Substitutions in a minibinder against thioredoxin

The target is thioredoxin from Desulfurobacteriaceae.

Target sequence: MEVKLILFSSKECSRCLALKSKLKELALEFGALFEEVDIDENRELAAERMVFSAPVVVLEVDGRESARWAGIFPLFPIESLLRRISS

Starting minibinder: QEEEEEDFIEEIAEDLLSNYSPKEVIEIMIPMMDELIEKLKERGDTDDADKLEIAKDELKKLLNKDELNESTVSQLLRSFLIFALRIARSQ

A model of the two together, with the target as the first chain:
Amino acid sequence: MEVKLILFSSKECSRCLALKSKLKELALEFGALFEEVDIDENRELAAERMVFSAPVVVLEVDGRESARWAGIFPLFPIESLLRRISS
Amino acid sequence: QEEEEEDFIEEIAEDLLSNYSPKEVIEIMIPMMDELIEKLKERGDTDDADKLEIAKDELKKLLNKDELNESTVSQLLRSFLIFALRIARSQ
């Protein structure tokens, strides 16, 4: 079972640096992969993933999207889902 | 300002999700996306319009699924509303 957190970010996203740091820590804690995608440098991929603006976090399990969070959101639901998946 | 945007968007998203099913929310989003695509074309932002067309086609695929995750649709709606508001304000 492969679990991946993907952060869709942009240079204009003031929260993205802190969010990236926290998501890397969560990924490490639960043995998940972490990937960051700059939506300005990857416009077609962002469109194909229906990512309109940053930030967006996507949680994938075996390459299929399980959940996503956009805009302003707490990290606890992300941690909670990762914990349930890994248990 | 950013906080006011997020509050406004959250209010709209909650209203739609409390009154409509996930499929109905997607069906509401599509004509909003079409309107925004036309606006982008009018101002010469054809690359942005083309990318939004791609996103719209992917969103339409969700209508063909037997089950839709309400949380995923909620987050798609919020992300789209944030984008749409910023395009409206950039004029």
């Amino acid at each position: 079972m492969e679990v991946k957190l993907i952060l869709f970010s942009s240079k204009e996203c003031s929260r993205c640096l802190a969010l990236k740091s926290k998501l890397k820590e969560l990924a490490l804690e639960f043995g998940a992969l972490f990937e960051e995608v700059d939506i300005d440098e990857n416009r077609e991929l962002a469109a194909e993933r229906m990512v309109f603006s940053a930030p967006v976090v996507v949680l994938e399990v075996d390459g299929r999207e399980s959940a996503r969070w956009a805009g302003i959101f707490p990290l606890f639901p992300i941690e909670s889902l990762l914990r349930r998946i890994s248990s | 300002q950013e906080e006011e945007e997020e509050d406004f968007i959250e209010e709209i998203a909650e209203d739609l999700l409390s009154n409509y099913s996930p499929k109905e929310v997607i069906e509401i989003m599509i004509p909003m996306m079409d309107e925004l695509i036309e606006k982008l074309k009018e101002r010469g932002d054809t690359d942005d319009a083309d990318k939004l067309e791609i996103a719209k086609d992917e969103l339409k695929k969700l209508l063909n699924k037997d089950e839709l995750n309400e949380s995923t649709v909620s987050q798609l709606l919020r992300s789209f509303l944030i984008f749409a508001l910023r395009i409206a304000r950039s004029q």

None of these binders has been made or tested; every structure and every effect on binding is a prediction.

1. The first design makes the substitution Leu76→Ile in the binder's fourth helix, where leucine rests against the target's Met50 and Arg68. Predicted affinity rises, and this becomes the parent sequence. Isoleucine keeps both partners, while binder Ser79 gains hydrogen bonds to the backbone of target Phe52 and Ser53. The branched side chain may seat the helix better, although binder Lys51 now lies near the like-charged target Arg43.

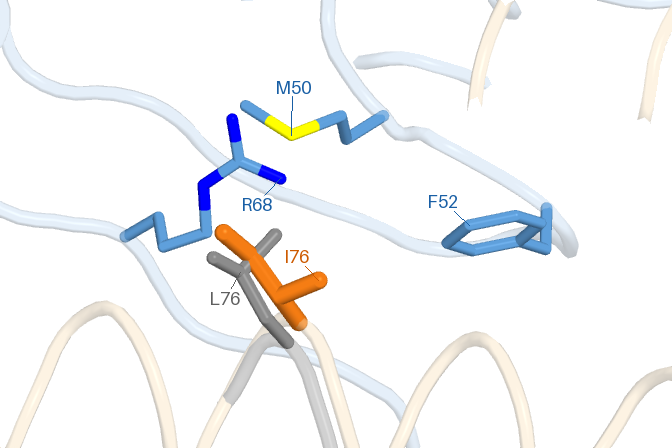
Leu76→Ile beside Met50, Phe52 and Arg68, with the old side chain gray, the new one orange and target residues blue. Here and below, any dashes link polar atoms that lie close in one sampled model; the text goes by what most predictions agree on, which may be fewer bonds.

2. Further along that helix, Phe83→Tyr alters a ring that lies against target Phe52. The substitution is predicted to stabilize the complex and joins the parent sequence. Tyrosine preserves the aromatic contact, and no new interaction explains the benefit of its hydroxyl.

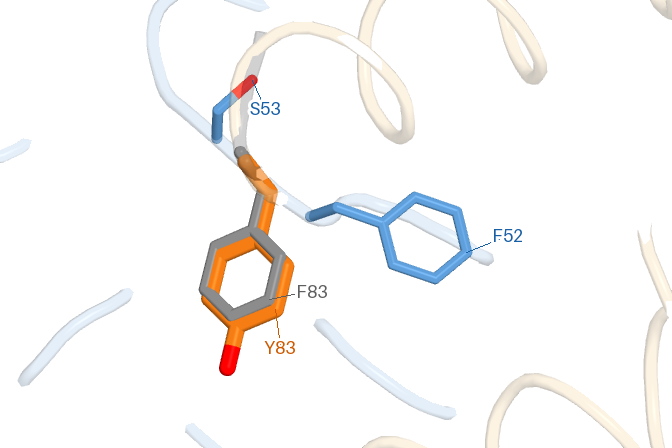
Phe83→Tyr with target Phe52 and Ser53.

3. This design pairs Glu6→Gln in the first helix with Glu58→Asp in the third. Glu6 touches target Ile72, and Glu58 leans on target Glu48 and Met50. Predicted affinity falls sharply. Neither replacement keeps a steady contact, and binder Ile54 loses touch with target Glu48. Lost packing may be responsible, but the two substitutions cannot be judged separately.

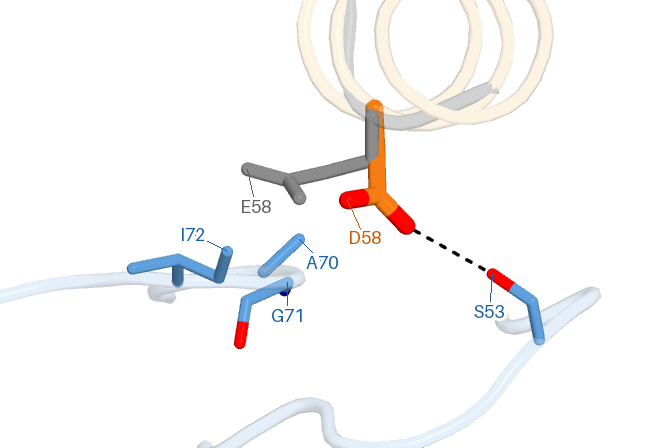
Glu58→Asp, with the old binder overlaid on the new pose, and target Ser53, Ala70, Gly71 and Ile72.

4. Tyr83→Leu replaces the binder ring that meets target Phe52 with an aliphatic side chain. Predicted affinity falls, so tyrosine stays. Leucine still reaches Phe52, but probably matches it less well than a flat ring does.

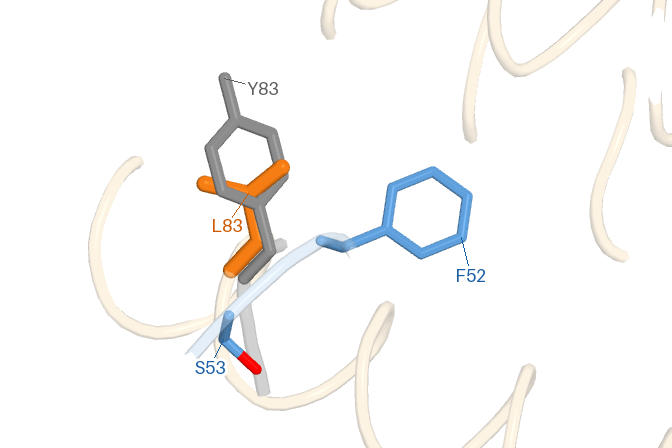
Tyr83→Leu near target Phe52 and Ser53.

5. Glu58→Lys and Ile76→Pro change two binder residues that touch target Met50, the first also meeting Glu48 and the second Arg68. Together they are predicted to destabilize the complex severely, and no reliable binding arrangement emerges. Proline lacks the backbone hydrogen that a helix needs, making it a plausible cause, though the charge reversal may contribute.

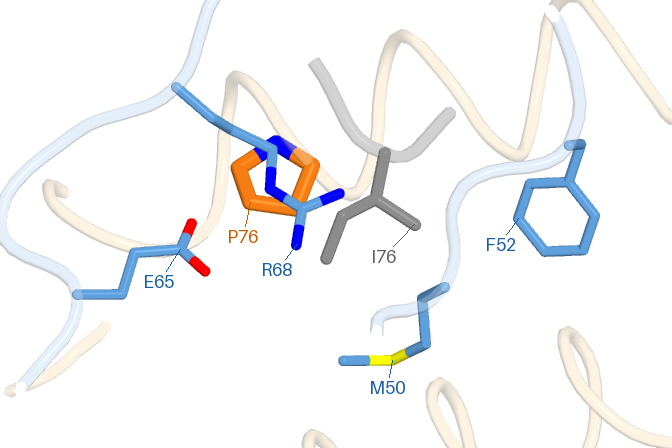
Ile76→Pro, overlaid on the earlier pose, with target Met50, Phe52, Glu65 and Arg68.

6. Tyr83→Ile puts another aliphatic residue in place of the ring against target Phe52. The fall in predicted affinity is large, and the binder's placement becomes uncertain. Isoleucine branches close to the backbone and may cover Phe52 even less well than leucine.

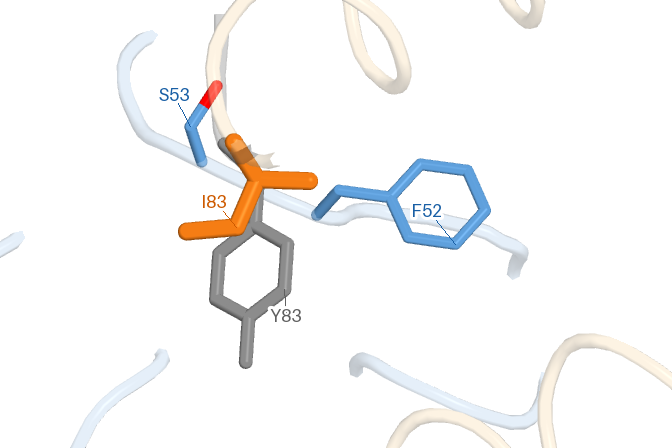
Tyr83→Ile alongside target Phe52 and Ser53.

7. Tyr83→Trp enlarges the same ring facing target Phe52. This is predicted to destabilize the complex greatly. Tryptophan still touches Phe52, and binder Glu6 adds a contact with target Gly71, so the contacts do not explain the loss. The site may suit a single ring better than a bulky fused pair.

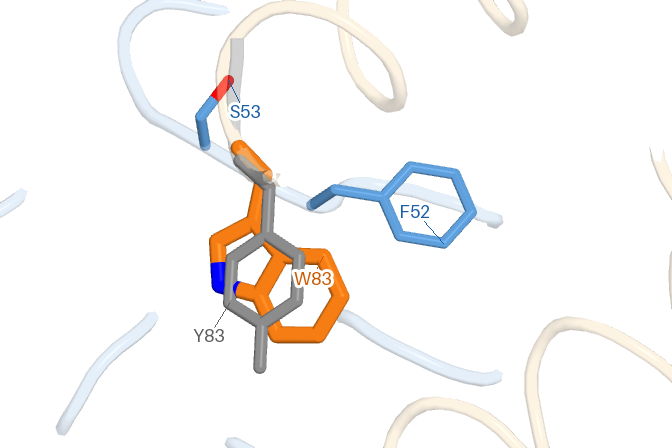
Tyr83→Trp next to target Phe52 and Ser53.

8. In the third helix, Ile54→Gln changes a side chain lying across target Ala47 and Glu48. Predicted affinity drops steeply, with no dependable pose. Alanine and the carbon stem of glutamate offer a nonpolar surface, which a polar amide probably covers poorly.

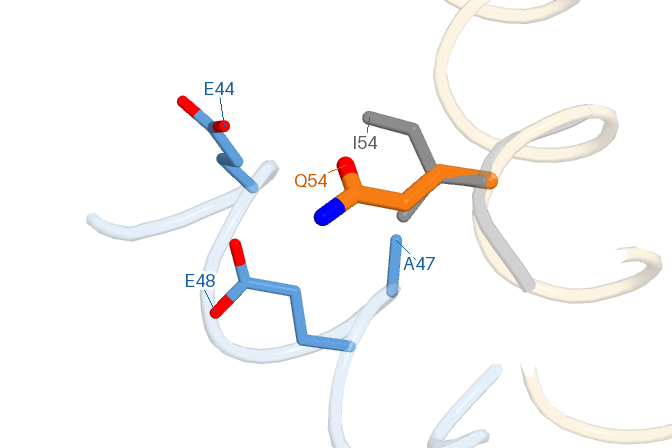
Ile54→Gln, overlaid on the earlier pose, with target Glu44, Ala47 and Glu48.

9. One turn away, Lys51→Glu reverses the charge of a binder residue touching target Ala47. A large destabilization is predicted, and the binder finds no convincing position. Although target Arg43 might seem to invite an acid, nearby Glu44 and Glu48 could repel one.

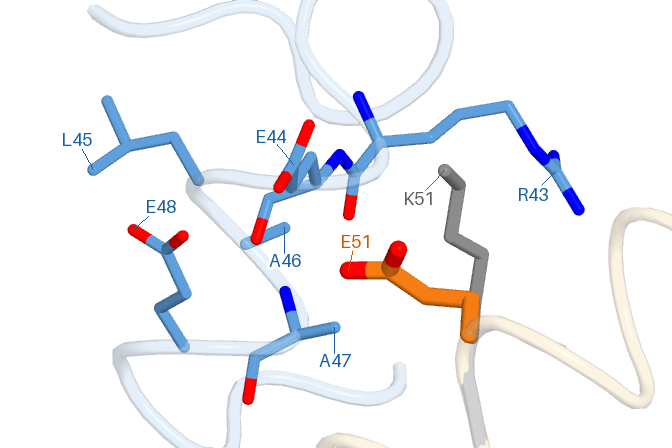
Lys51→Glu, overlaid on the earlier pose, with target residues Arg43 through Glu48.

10. Gln75→Phe replaces a fourth-helix residue that sits against target Arg68 and Trp69 and hydrogen bonds to the backbone of Ala70. Predicted affinity falls a long way. The binder shifts, taking the phenylalanine to target Ile39, Asp40 and Arg43, while binder Ile82 leaves target Ser53. The ring cannot form glutamine's hydrogen bond, which may help hold the helix in register.

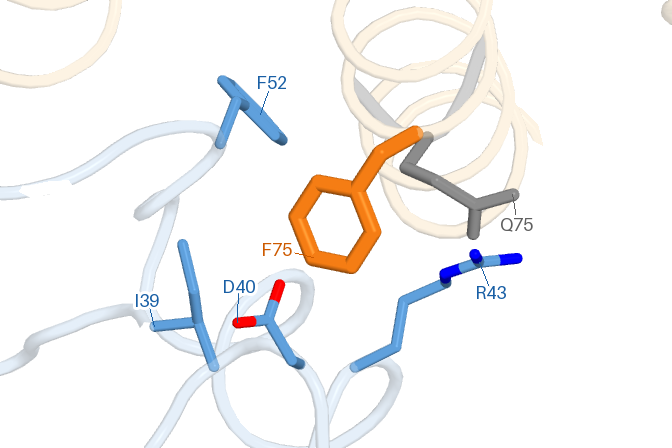
Gln75→Phe, with the old binder overlaid on the new pose, and target Ile39, Asp40, Arg43 and Phe52.

11. Thr72→Asp adds a charge where the binder's fourth helix only grazes target Glu65 and Arg68. The substitution is predicted to destabilize the complex. Aspartate ends up close to Glu65, and repulsion between the acids is the likely reason.

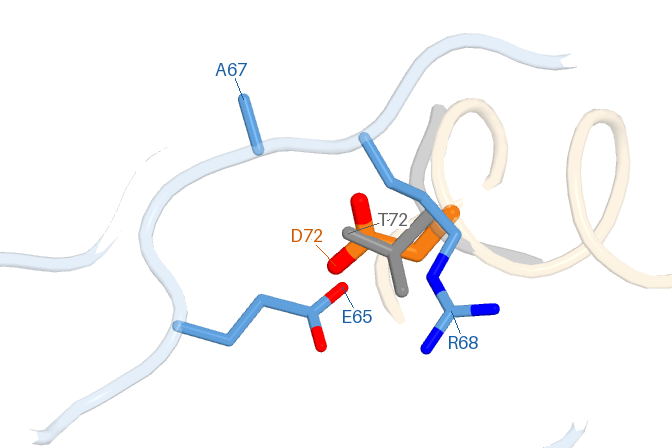
Thr72→Asp with target Glu65, Ala67 and Arg68.

12. Ala55→Gly removes a third-helix methyl group that contacts target Ala47 and Phe52. Predicted affinity rises, and glycine enters the parent sequence. It only brushes those residues and target Met50. Glycine usually costs a helix some stability, but here the extra room may let the surfaces settle together; the contacts alone do not show why it helps.

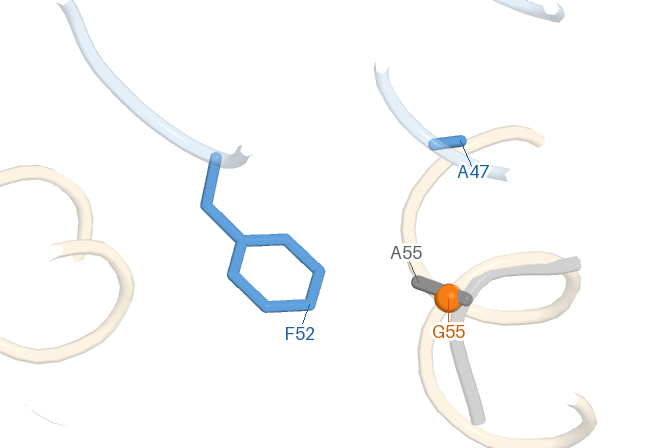
Ala55→Gly opposite target Ala47 and Phe52.

13. Thr72→Ile returns to the binder position that lightly touches target Glu65 and Arg68. Predicted affinity is essentially unchanged, and threonine is retained. Isoleucine makes fuller contact with both and reaches Ala67, but covering this largely charged edge appears to earn little.

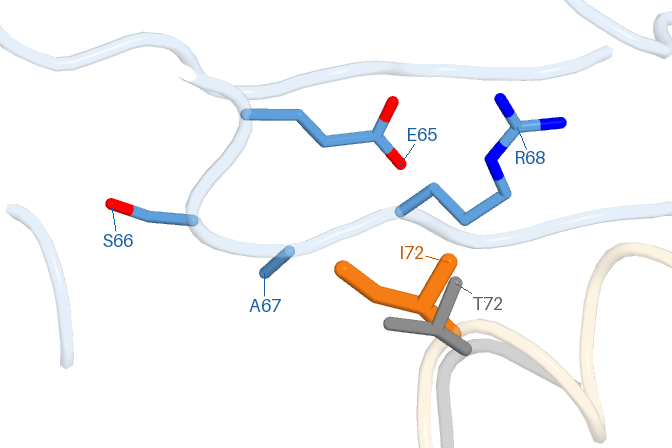
Thr72→Ile beside target Glu65, Ser66, Ala67 and Arg68.

14. Lys51→Tyr introduces a ring where the parent's lysine now lies along target Arg43 and Glu44. The complex is predicted to be far less stable. Tyrosine turns up at a different target patch, hydrogen bonding to Arg15 and touching it, Leu19 and Leu75. This suggests that the binder has moved, perhaps because the original site accommodates tyrosine poorly.

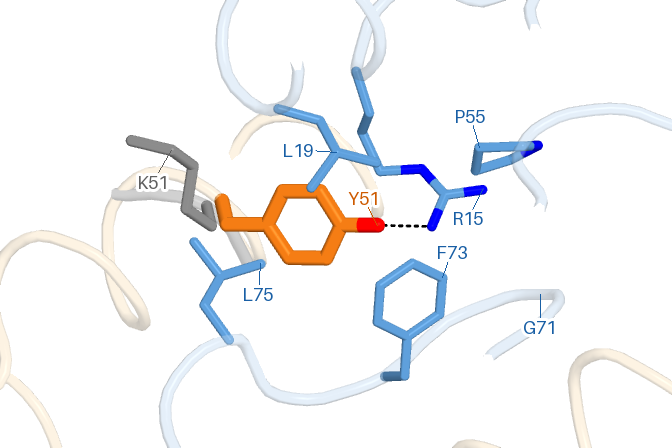
Lys51→Tyr, with the old binder overlaid on the new pose, and target residues including Arg15, Leu19 and Leu75.

15. Glu6→Phe and Lys51→Phe replace two charged binder residues, the first touching target Ile72 and the second Arg43 and Glu44. Predicted affinity rises, and both pass into the parent sequence. Phe6 covers target Gly71 and Ile72, while Phe51 nestles against Arg43, Ala47 and Phe52. Either ring could help by burying nonpolar surface, so neither can take sole credit. Phe51 occupies the site that tyrosine left, hinting that the hydroxyl was unwelcome, though Phe6 may also steady the pose.

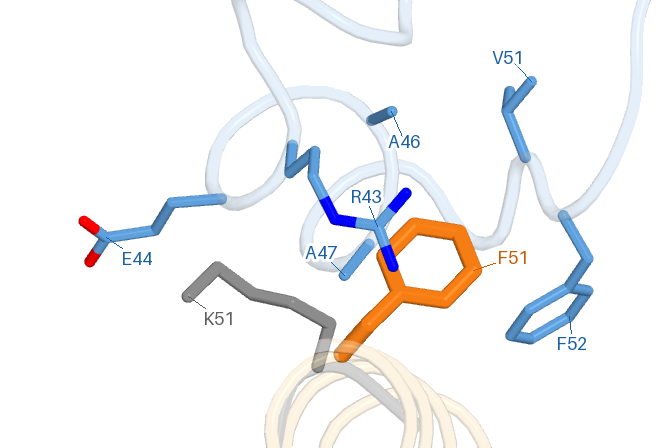
Lys51→Phe among target residues including Arg43, Ala47 and Phe52.

16. Asp48→Asn and Asp50→Lys remove two acids from the third helix. Asp48 forms a salt bridge with target Arg43, whereas Asp50 has no lasting target contact. Predicted affinity holds about level, and the parent sequence stands. Asn48 hydrogen bonds to Arg43 and Lys50 stays clear of the target, suggesting that a neutral polar partner can serve this arginine.

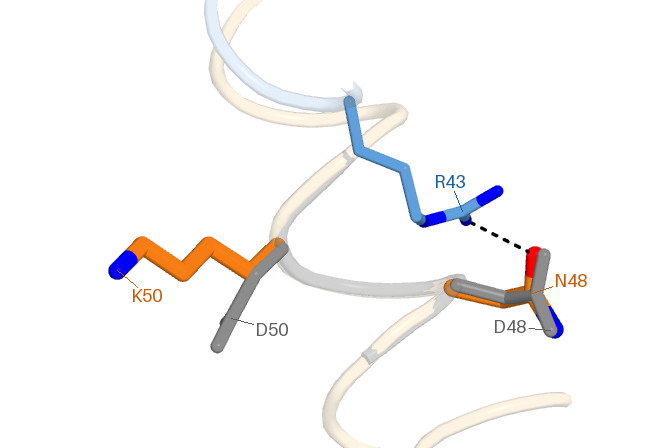
Asp48→Asn and Asp50→Lys with target Arg43.

17. Late in the fourth helix, Arg86→Lys alters a residue that just skims target Ser53 and Ala54. The complex is predicted to be about as stable as before, so arginine stays. Lysine forms a salt bridge with target Glu12, but competition from water may leave such a peripheral pair with little net value.

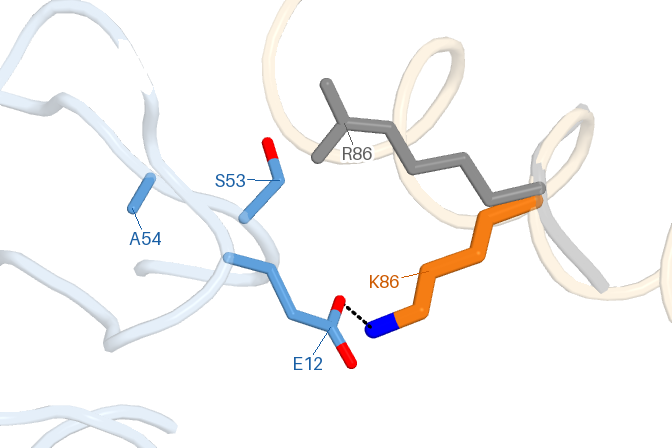
Arg86→Lys near target Glu12, Ser53 and Ala54.

18. Phe51→Arg is combined with Gln75→Thr. Phe51 contacts target Arg43, Ala47 and Phe52; Gln75 contacts Arg68 and Trp69 and bonds to the Ala70 backbone. Predicted affinity falls heavily. Arg51 gains a salt bridge with target Asp40, but gives up Ala47 and Phe52 and lies against the like-charged Arg43. The shorter Thr75 stays on the same target strand, bonding to the Arg68 backbone instead. Either change could account for the loss.

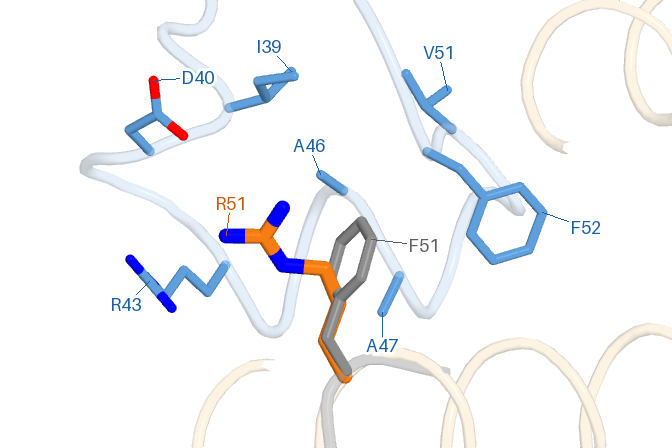
Phe51→Arg with target residues including Asp40, Arg43, Ala47 and Phe52.

19. Glu58→Ala trims the binder side chain resting on target Glu48 and Met50. There is no clear change in predicted affinity, and the substitution is not carried forward. Alanine maintains both contacts, which suggests that packing close to the backbone is enough and the charge is dispensable.

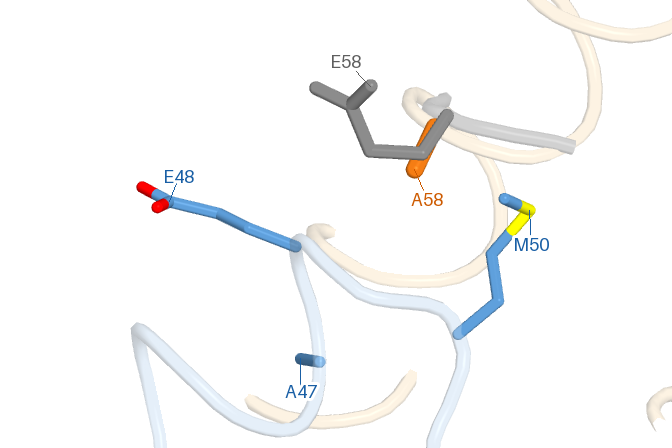
Glu58→Ala facing target Ala47, Glu48 and Met50.

The best design overall is design 15, carrying Glu6→Phe, Lys51→Phe, Ala55→Gly, Leu76→Ile and Phe83→Tyr. Its predicted affinity is far above that of the starting binder, and its interface is modelled with confidence.

Final sequence: QEEEEFDFIEEIAEDLLSNYSPKEVIEIMIPMMDELIEKLKERGDTDDADFLEIGKDELKKLLNKDELNESTVSQILRSFLIYALRIARSQ

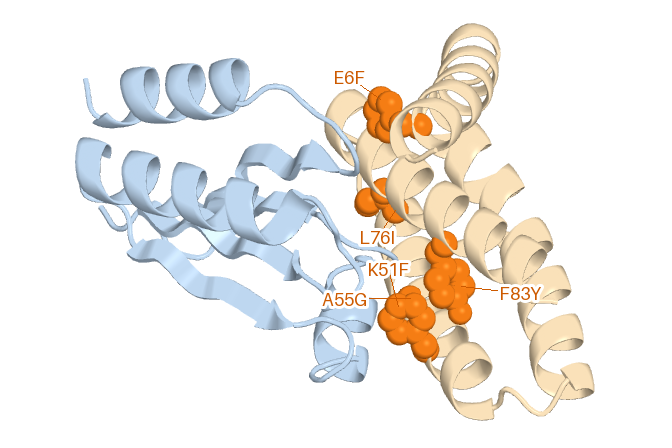
The final complex, with the target pale blue, the binder pale orange and side chains that differ from the start as orange spheres.

The predictions favor a binder that wraps the target's Met50 and Phe52 in hydrophobic side chains. Binder Leu59, Leu62 and Ile76 meet Met50, while Met33, Phe51, Leu52, Phe80 and Tyr83 surround Phe52. Position 83 does best with a single aromatic ring, preferably tyrosine. Against target Ala47, the preference is for nonpolar isoleucine at 54 and glycine at 55. Phenylalanines at 6 and 51 are favored as a pair, with Phe6 covering target Gly71 and Ile72.

Polar contacts in the best model include binder Gln75 with the target's Ala70 backbone, Ser79 with Phe52 and Ser53, and Asp48 with Arg43. Extra packing at binder position 72 and a salt bridge from 86 bring no clear predicted gain, and position 58 tolerates alanine.

The predictions argue against leucine, isoleucine or tryptophan at binder position 83, glutamine at 54, glutamate or tyrosine at 51, phenylalanine at 75 and aspartate at 72. Proline at 76 and arginine at 51 also look risky, although each appears only alongside another substitution.